Mutating a minibinder against a PadR family regulator

The starting design was a helical minibinder of 67 residues, which sat with its second and third helices against a PadR family transcriptional regulator from Actinomycetes. Every structure and binding outcome described here was computed, with no measured affinity behind it.

Target sequence: MRAALGILVLRALEAGPSYGYAIISDLAAHGLGTVKGGTLYPLLTRYERAGYVTAEWRAGDGGPGRKYFSLTESGREALERLRGSWRLFASNADDYLTGTAGKDLG

Starting design: SRKRRRIIRRFKRILRENRGMSLSAAIREAYLRLKDSGAEDIVTEASDAAGQKKTHEEAEAKLDSLL

In silico complex, binder last:
């Protein structure tokens, strides 16, 4: 799940700027599990340092301000690469788990 | 884990010391004081968690739940 989480976080930001609790809520709403803050926030910090996201304080909509993360162009490029790698991995893993590995299906 | 608890307790203390300002302002103050502590991920988590609440008391209790 750790490799998938990195892709999912970038995907959550593809729709626009977001903040940690909103990302956690979004993933849970899509049936992608409950992500702990202790896992998510270090990942966001690593992505910021890598240049995949930027962060800024924004006024909250009806609440306190918070740190928002936005996907950079470098982050969008990383997301596209990770999507491709994930698709290949997921396909190979499914073949292996279902016993179709090594069969010529077509 | 010990560093995480120390940072969260410091965040909570700053909120407590600044109950005279709005919760939003107190959260920003705590964030600004702690962001360069070498634990920005923990400080960001704490600020976001506290920001889910409406009152200082609720925010301080939320921070306790992260310990």
């Amino acid at each position: 799940m750790r490799a998938a989480l990195g892709i999912l976080v970038l995907r959550a930001l593809e729709a626009g700027p977001s903040y940690g609790y909103a990302i956690i809520s979004d993933l849970a709403a899509h049936g992608l599990g409950t992500v702990k803050g202790g896992t998510l926030y270090p990942l966001l910090t690593r992505y910021e340092r890598a240049g995949y996201v930027t962060a800024e304080w924004r006024a909250g909509d009806g609440g306190p301000g918070r740190k928002y993360f936005s996907l950079t162009e470098s982050g969008r490029e990383a997301l596209e690469r990770l999507r491709g790698s994930w698709r290949l991995f997921a396909s190979n893993a499914d073949d292996y788990l279902t016993g179709t590995a090594g069969k010529d299906l077509g | 884990s010990r560093k995480r608890r120390r940072i969260i307790r410091r965040f909570k203390r700053i909120l407590r010391e600044n109950r005279g300002m709005s919760l939003s302002a107190a959260i920003r103050e705590a964030y600004l004081r702690l962001k360069d502590s070498g634990a920005e991920d923990i400080v960001t988590e704490a600020s976001d968690a506290a920001g889910q609440k409406k009152t200082h008391e609720e925010a301080e209790a939320k921070l306790d739940s992260l310990l």

Along the binder's third helix, the stretch from E40 to Q52 faced the target's two tyrosines Y21 and Y41 and its positively charged R66 and K67. From the second helix, binder S24 and I27 rested on the target's loop residue P64, while binder Y31 met target W57 on a strand. Each new design was made from the best one so far, the working design, and compared with it. All mutations were in the binder.

1. The first design was T44S+S47V, in the third helix. T44 had packed against target Y41, K67 and F69, and S47 against target W57. Predicted affinity was lower, and the pair was dropped. No reliable pose emerged, so either the lost methyl group at 44 or the added bulk at 47 could have been responsible.

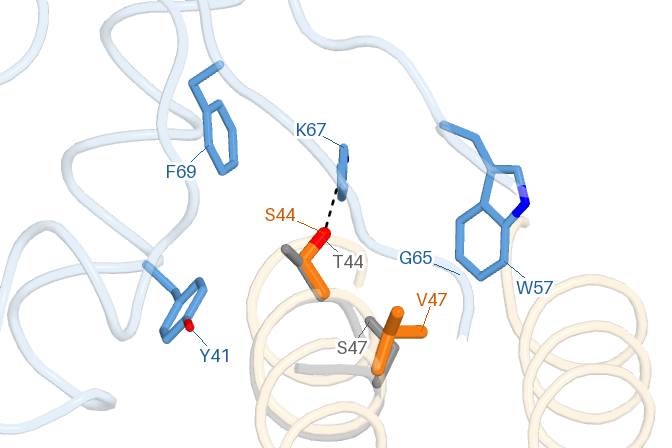
T44S+S47V near target Y41, W57 and K67, with old side chains in gray, new ones in orange and target residues in blue. Each close-up shows one of several predicted models, with close polar atoms joined by dashes; the text goes by what most predictions agree on, which may be fewer bonds.

2. D48V replaced a third-helix aspartate that hydrogen-bonded to the target's G20 and Y21 backbone and to Y41, lay against both tyrosines, and formed a salt bridge with target R66. Predicted binding was greatly reduced, so D48 stayed. The binder could not be placed with confidence, probably because a valine side chain can supply none of those polar interactions.

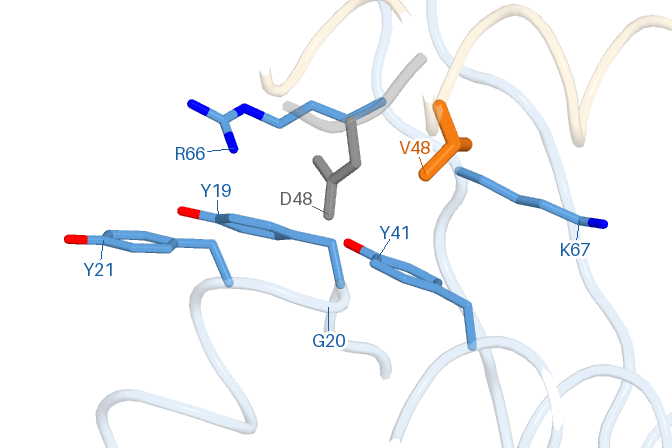
D48V with target G20, Y21, Y41 and R66.

3. K62Q removed a positive charge from the fourth helix, where the lysine only grazed target Y21. It was computed to be strongly unfavorable and was set aside. The pose became uncertain, which so slight a contact did not explain.

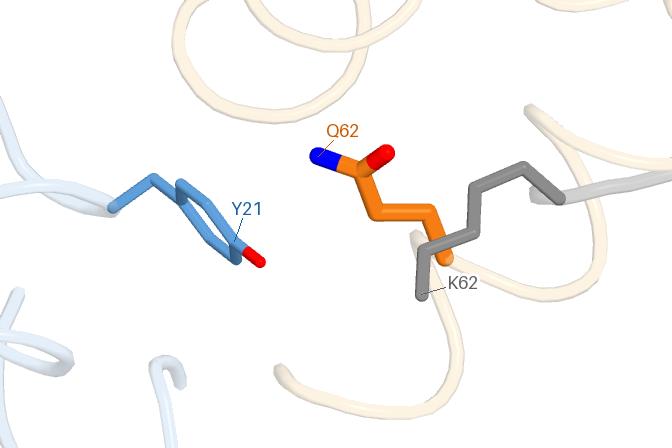
K62Q beside target Y21.

4. S47A took the hydroxyl off the serine lying against target W57. Predicted binding was essentially unchanged, and the serine was retained. Alanine still met W57, and binder T44 gained a hydrogen bond to target K67. The hydroxyl at 47 apparently contributed little.

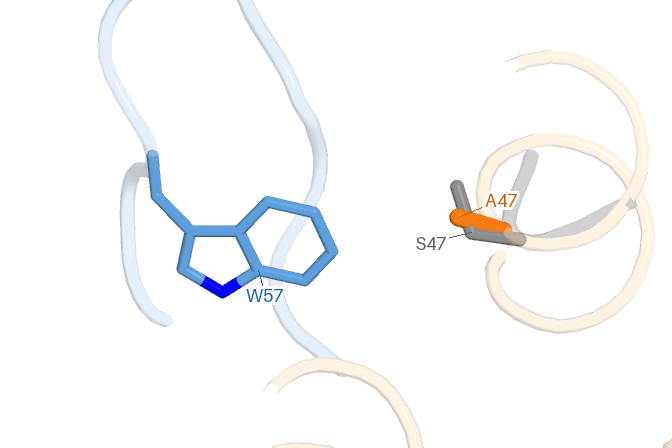
S47A beside target W57.

5. E40P changed a glutamate early in the third helix, which formed a salt bridge with target K67 but also lay near the negative charge of target E48. Predicted affinity was higher, and this became the working design. Proline just brushed target T45, and binder L23 now rested on target P64. Relief of charge repulsion may have outweighed the lost salt bridge, and proline is often tolerated near the start of a helix.

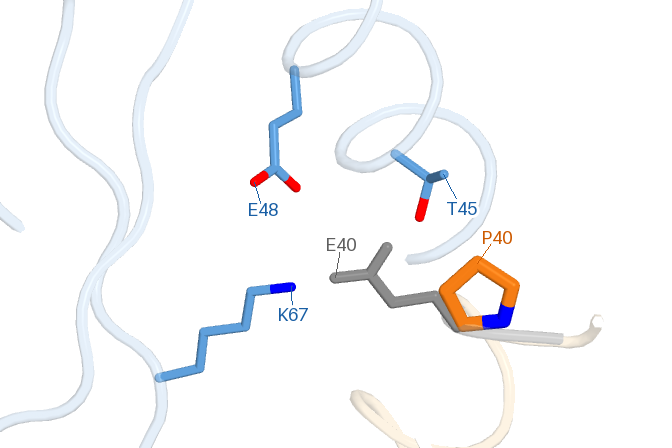
E40P with target T45, E48 and K67.

6. P40T+S47L altered that proline, in light contact with target T45, along with the serine against target W57. Predicted affinity was much lower, and neither was kept. There was no dependable pose to inspect. Leucine may have been too large for a spot that accepted serine and alanine, though losing the proline could also have mattered.

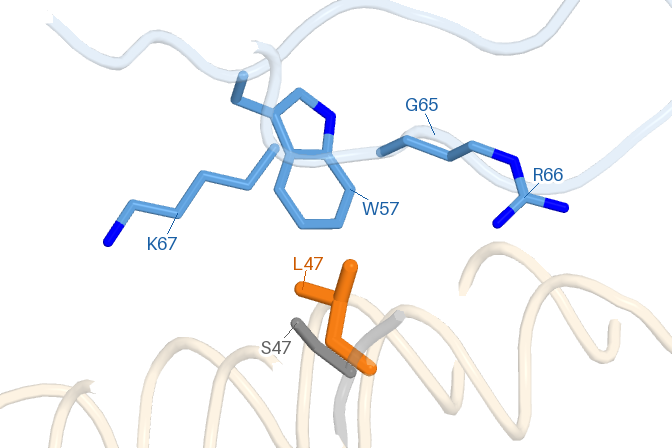
S47L with target W57, G65, R66 and K67.

7. D48N+G51Y changed two third-helix partners of target R66: the aspartate that also bonded to target G20, Y21 and Y41, and a glycine that hydrogen-bonded through its backbone. The pair was computed to be highly unfavorable and was discarded. With no clear pose, plausible causes were the missing charge at 48, crowding by the ring at 51, or both.

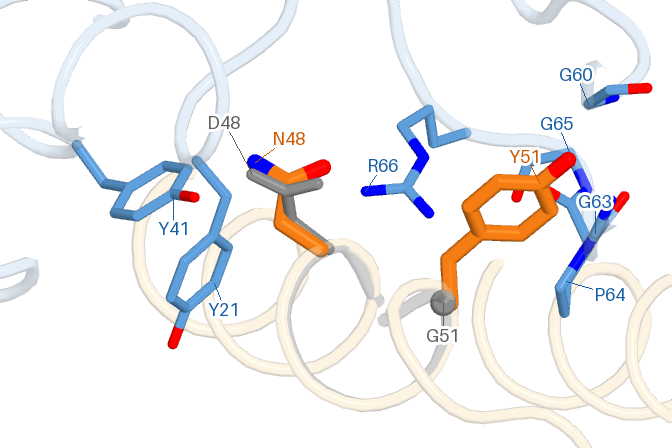
D48N+G51Y laid onto the earlier design's pose, with target Y21, Y41, P64 and R66.

8. Next came T44D+K62Q. T44 lay against target Y41, K67 and F69 and hydrogen-bonded to K67, while K62 skimmed target Y21. Predicted binding was improved, and both entered the working design. D44 gave up F69 and sat near the like charge of target E48, but formed a salt bridge with K67; Q62 still only skimmed Y21. The salt bridge was a plausible source of the gain, although T44D was never tested alone. K62Q had fared poorly in the starting design, so its effect may have depended on context.

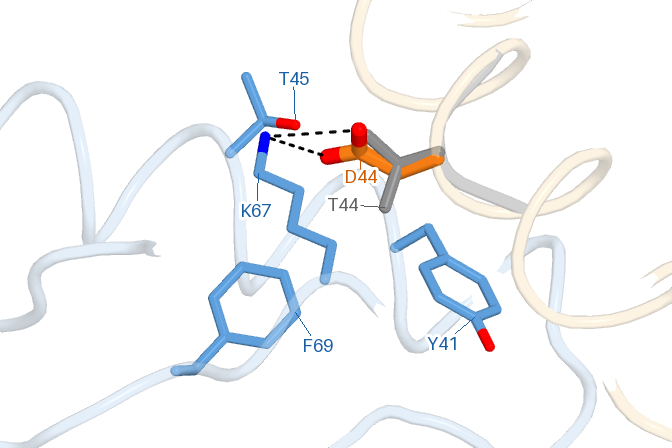
T44D with target Y41, T45, K67 and F69.

9. D44E lengthened the aspartate that touched target Y41 and paired with target K67. Predicted affinity was far lower, so D44 remained. No trustworthy pose was found. Because the charge was the same, the reach and placement of the carboxylate probably mattered.

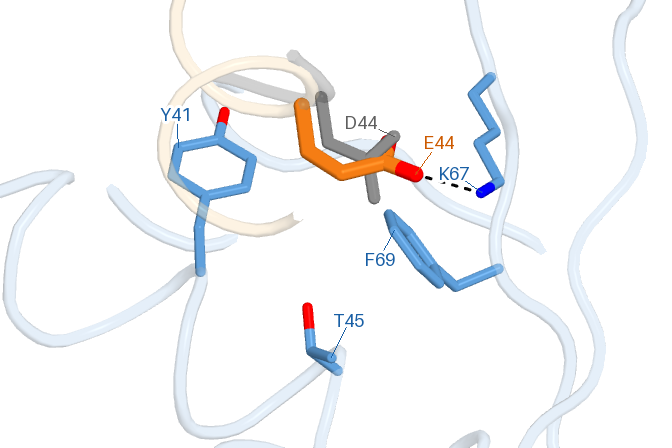
D44E with target Y41, T45, K67 and F69.

10. E45L+G51W replaced a third-helix glutamate resting on target G37 and Y41, and the glycine bonded to target R66. Predicted binding was sharply reduced, and the working design stood. The complex had no well-defined arrangement. Tryptophan may not have fitted at 51, but its effect could not be separated from that of leucine.

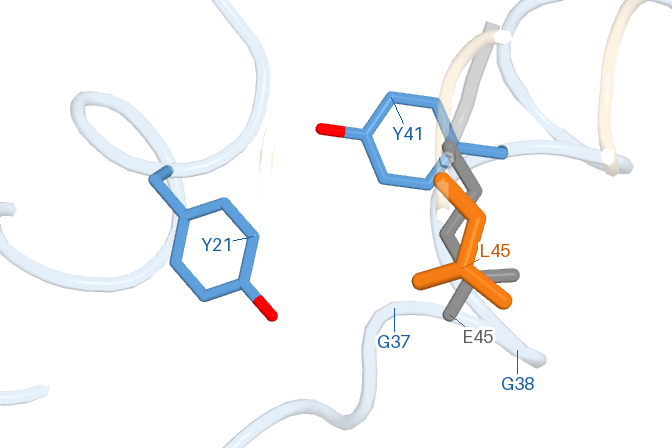
E45L with target Y21, G37, G38 and Y41.

11. P40L+D44T exchanged the proline, now at the edge of target T45 and R49, and the aspartate paired with target K67. This was computed to be very unfavorable and was not carried forward. Leucine settled against T45 and threonine against target Y41, K67 and F69, but the salt bridge was gone, as was the hydrogen bond from binder Q52 to target R66. Extra packing seemed a poor substitute for these polar contacts.

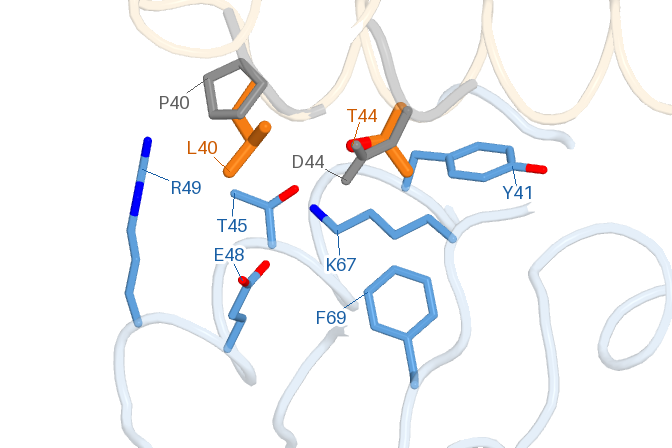
P40L+D44T with target Y41, T45, R49, K67 and F69.

12. L23F put an aromatic ring in the second helix, where leucine leaned on target P64. Predicted affinity was about the same, and leucine stayed. Phenylalanine also leaned on P64, while binder S24 lost a hydrogen bond to the backbone of target G65. Either hydrophobic side chain appeared adequate here.

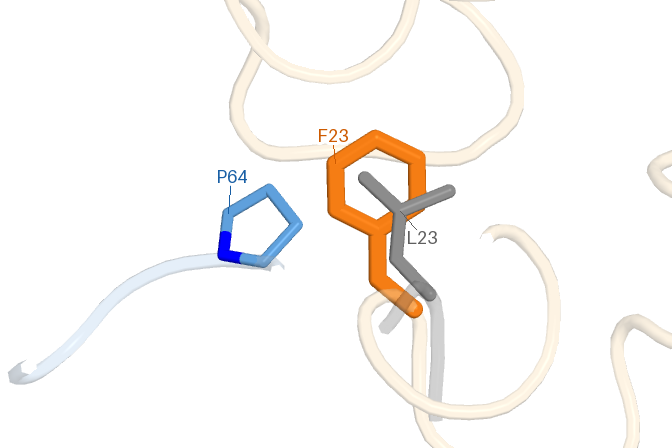
L23F beside target P64.

13. Q52E+H56F changed a third-helix glutamine that lay on target Y21 and hydrogen-bonded to target R66, and a fourth-helix histidine with no consistent target contact. The result was higher predicted affinity and a new working design. E52 stayed on Y21 and formed a salt bridge with R66, binder Q62 gained a hydrogen bond to Y21, and F56 made no lasting contact. Charge pairing offered the simplest explanation, but an effect of F56 on the binder's own fold could not be excluded.

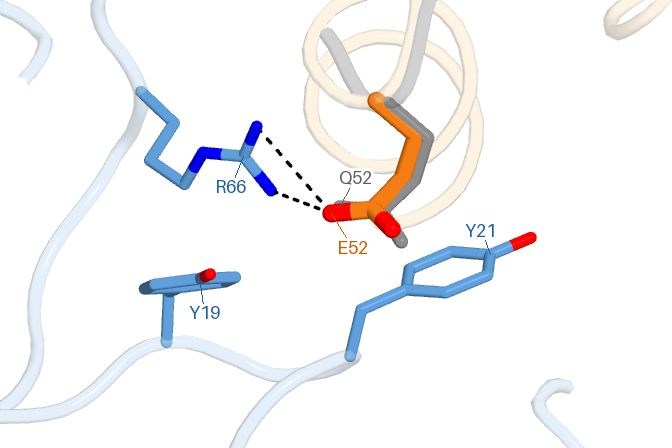
Q52E with target Y19, Y21 and R66.

14. N18S shortened a first-helix residue that had no regular contact with the target. It left predicted binding practically unchanged and was not adopted. Serine made no regular contact either, as expected for a position outside the interface.

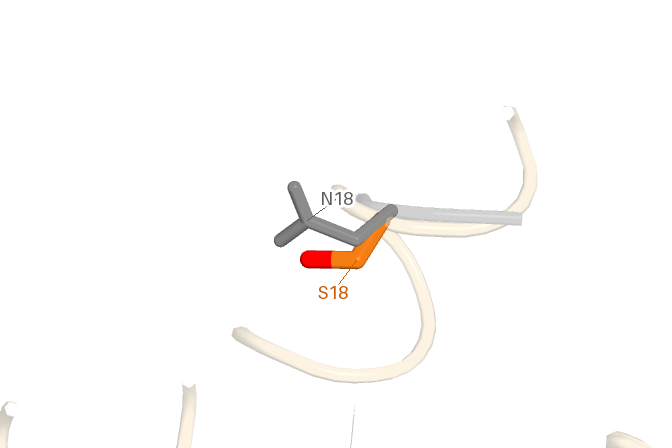
N18S, with no target residue close enough to be drawn.

15. D41V+D48S removed two third-helix carboxylates. Binder D41 lay against target Y41 and P42, and D48 held its bonds to target G20, Y21, Y41 and R66. Predicted binding was severely reduced, and both aspartates were retained. The pose was unresolved, as with every replacement of D48, which suggested the loss of that network without clearing D41V.

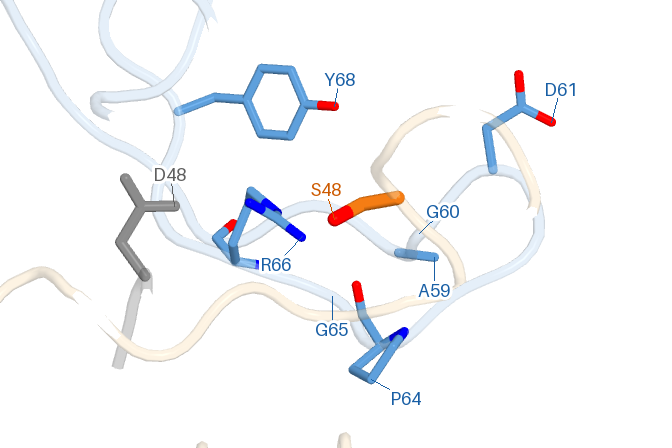
D48S laid onto the earlier design's pose, with target residues including P64, G65, R66 and Y68.

16. K54G removed a side chain from the loop after the third helix, where it lightly touched target G62. Predicted affinity was much lower, so lysine stayed. Glycine lightly touched target P64 instead. These contacts did not account for the drop; a more flexible loop was one possibility.

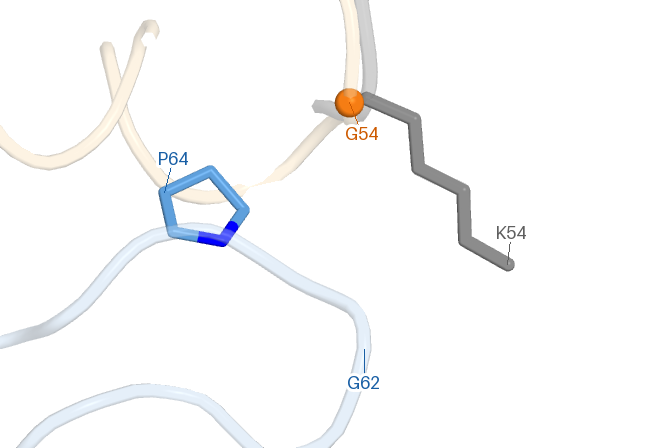
K54G with target G62 and P64.

17. G51I added a branched side chain to the residue whose backbone bonded to target R66. It was computed to be strongly unfavorable and was rejected. Isoleucine pressed against R66 without the hydrogen bond. Binder R28 and D44 gained contacts with target P64 and Y41, respectively, but binder L23 left P64, S24 lost its bond to target G65, and I27 left target W57. The bulk seemed to have shifted how the binder sat.

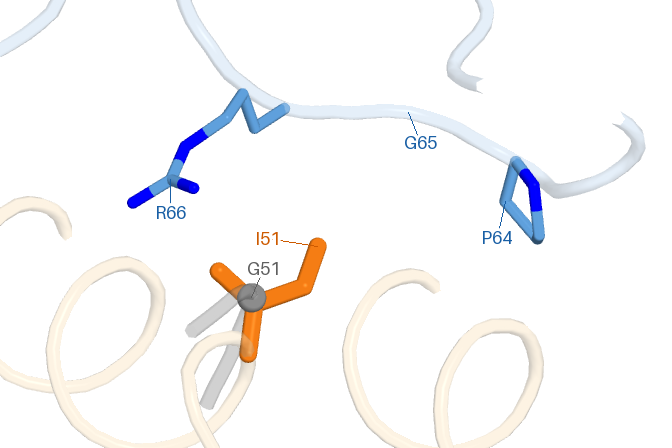
G51I with target P64, G65 and R66.

18. S24W+S47I enlarged two serines: S24 touched target P64 and bonded to the G65 backbone, and S47 touched target W57. Predicted binding was greatly reduced, and both serines stayed. Tryptophan spread over target W57, A59, P64 and G65 without the hydrogen bond, and isoleucine still met W57. Binder D44 gained contact with target Y41, but binder L23 and I27 lost P64, and Y31 lost target K67. The larger residues probably displaced their neighbors from the target.

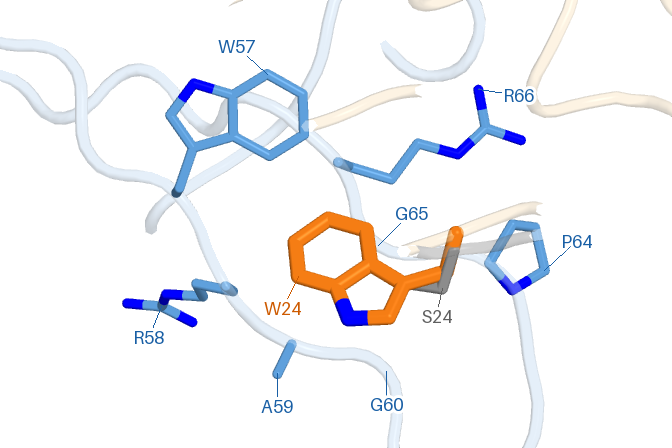
S24W with target W57, A59, P64 and G65.

19. G51I+Q62I replaced two hydrogen-bonding residues, the partners of target R66 and Y21, respectively. Predicted affinity was far lower, and the pair was dropped. Both bonds disappeared: I51 only grazed target G65 and R66, and I62 had no stable contact. Binder D44 gained packing on target Y41 and E45 a bond to the target's G38 backbone, but the second helix lost the same contacts as with G51I alone. That mutation may therefore have been enough to explain the result.

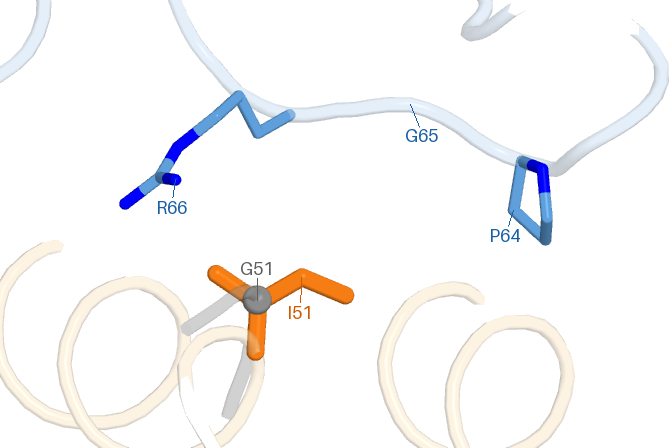
G51I with target P64, G65 and R66.

The best design overall was design 13, which carried E40P+T44D+Q52E+H56F+K62Q. Its predicted affinity was far higher than that of the starting design, and its interface was modelled with confidence.

Final design: SRKRRRIIRRFKRILRENRGMSLSAAIREAYLRLKDSGAPDIVDEASDAAGEKKTFEEAEAQLDSLL

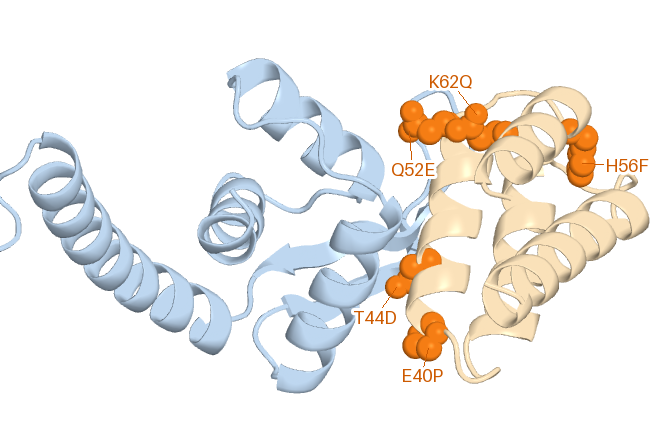
The final complex, with the target in pale blue, the binder in pale orange and side chains that differ from the start as orange spheres.

For this target, the predictions favored a helix with precisely placed acidic side chains. Binder D48 engaged the target's G20 and Y21 backbone, Y41 and R66, and every design replacing it fared much worse. Aspartate at binder position 44 paired with target K67, and glutamate was no substitute there, whereas glutamate at 52 paired with target R66. At binder position 40, near target E48, proline was preferred to another negative charge.

Around these charges, the predictions favored a close fit: glycine at binder position 51, serine or alanine at 47 against target W57, and leucine or phenylalanine at 23 against target P64. Binder S24 and Q62 added hydrogen bonds, while I27, R28 and Y31 covered target W57. The changes to avoid were removing the D48 carboxylate, putting glycine at binder loop position 54, and adding bulk at 51. Bulk at 24 and 47 also looked unfavorable, though that evidence came only from paired mutations.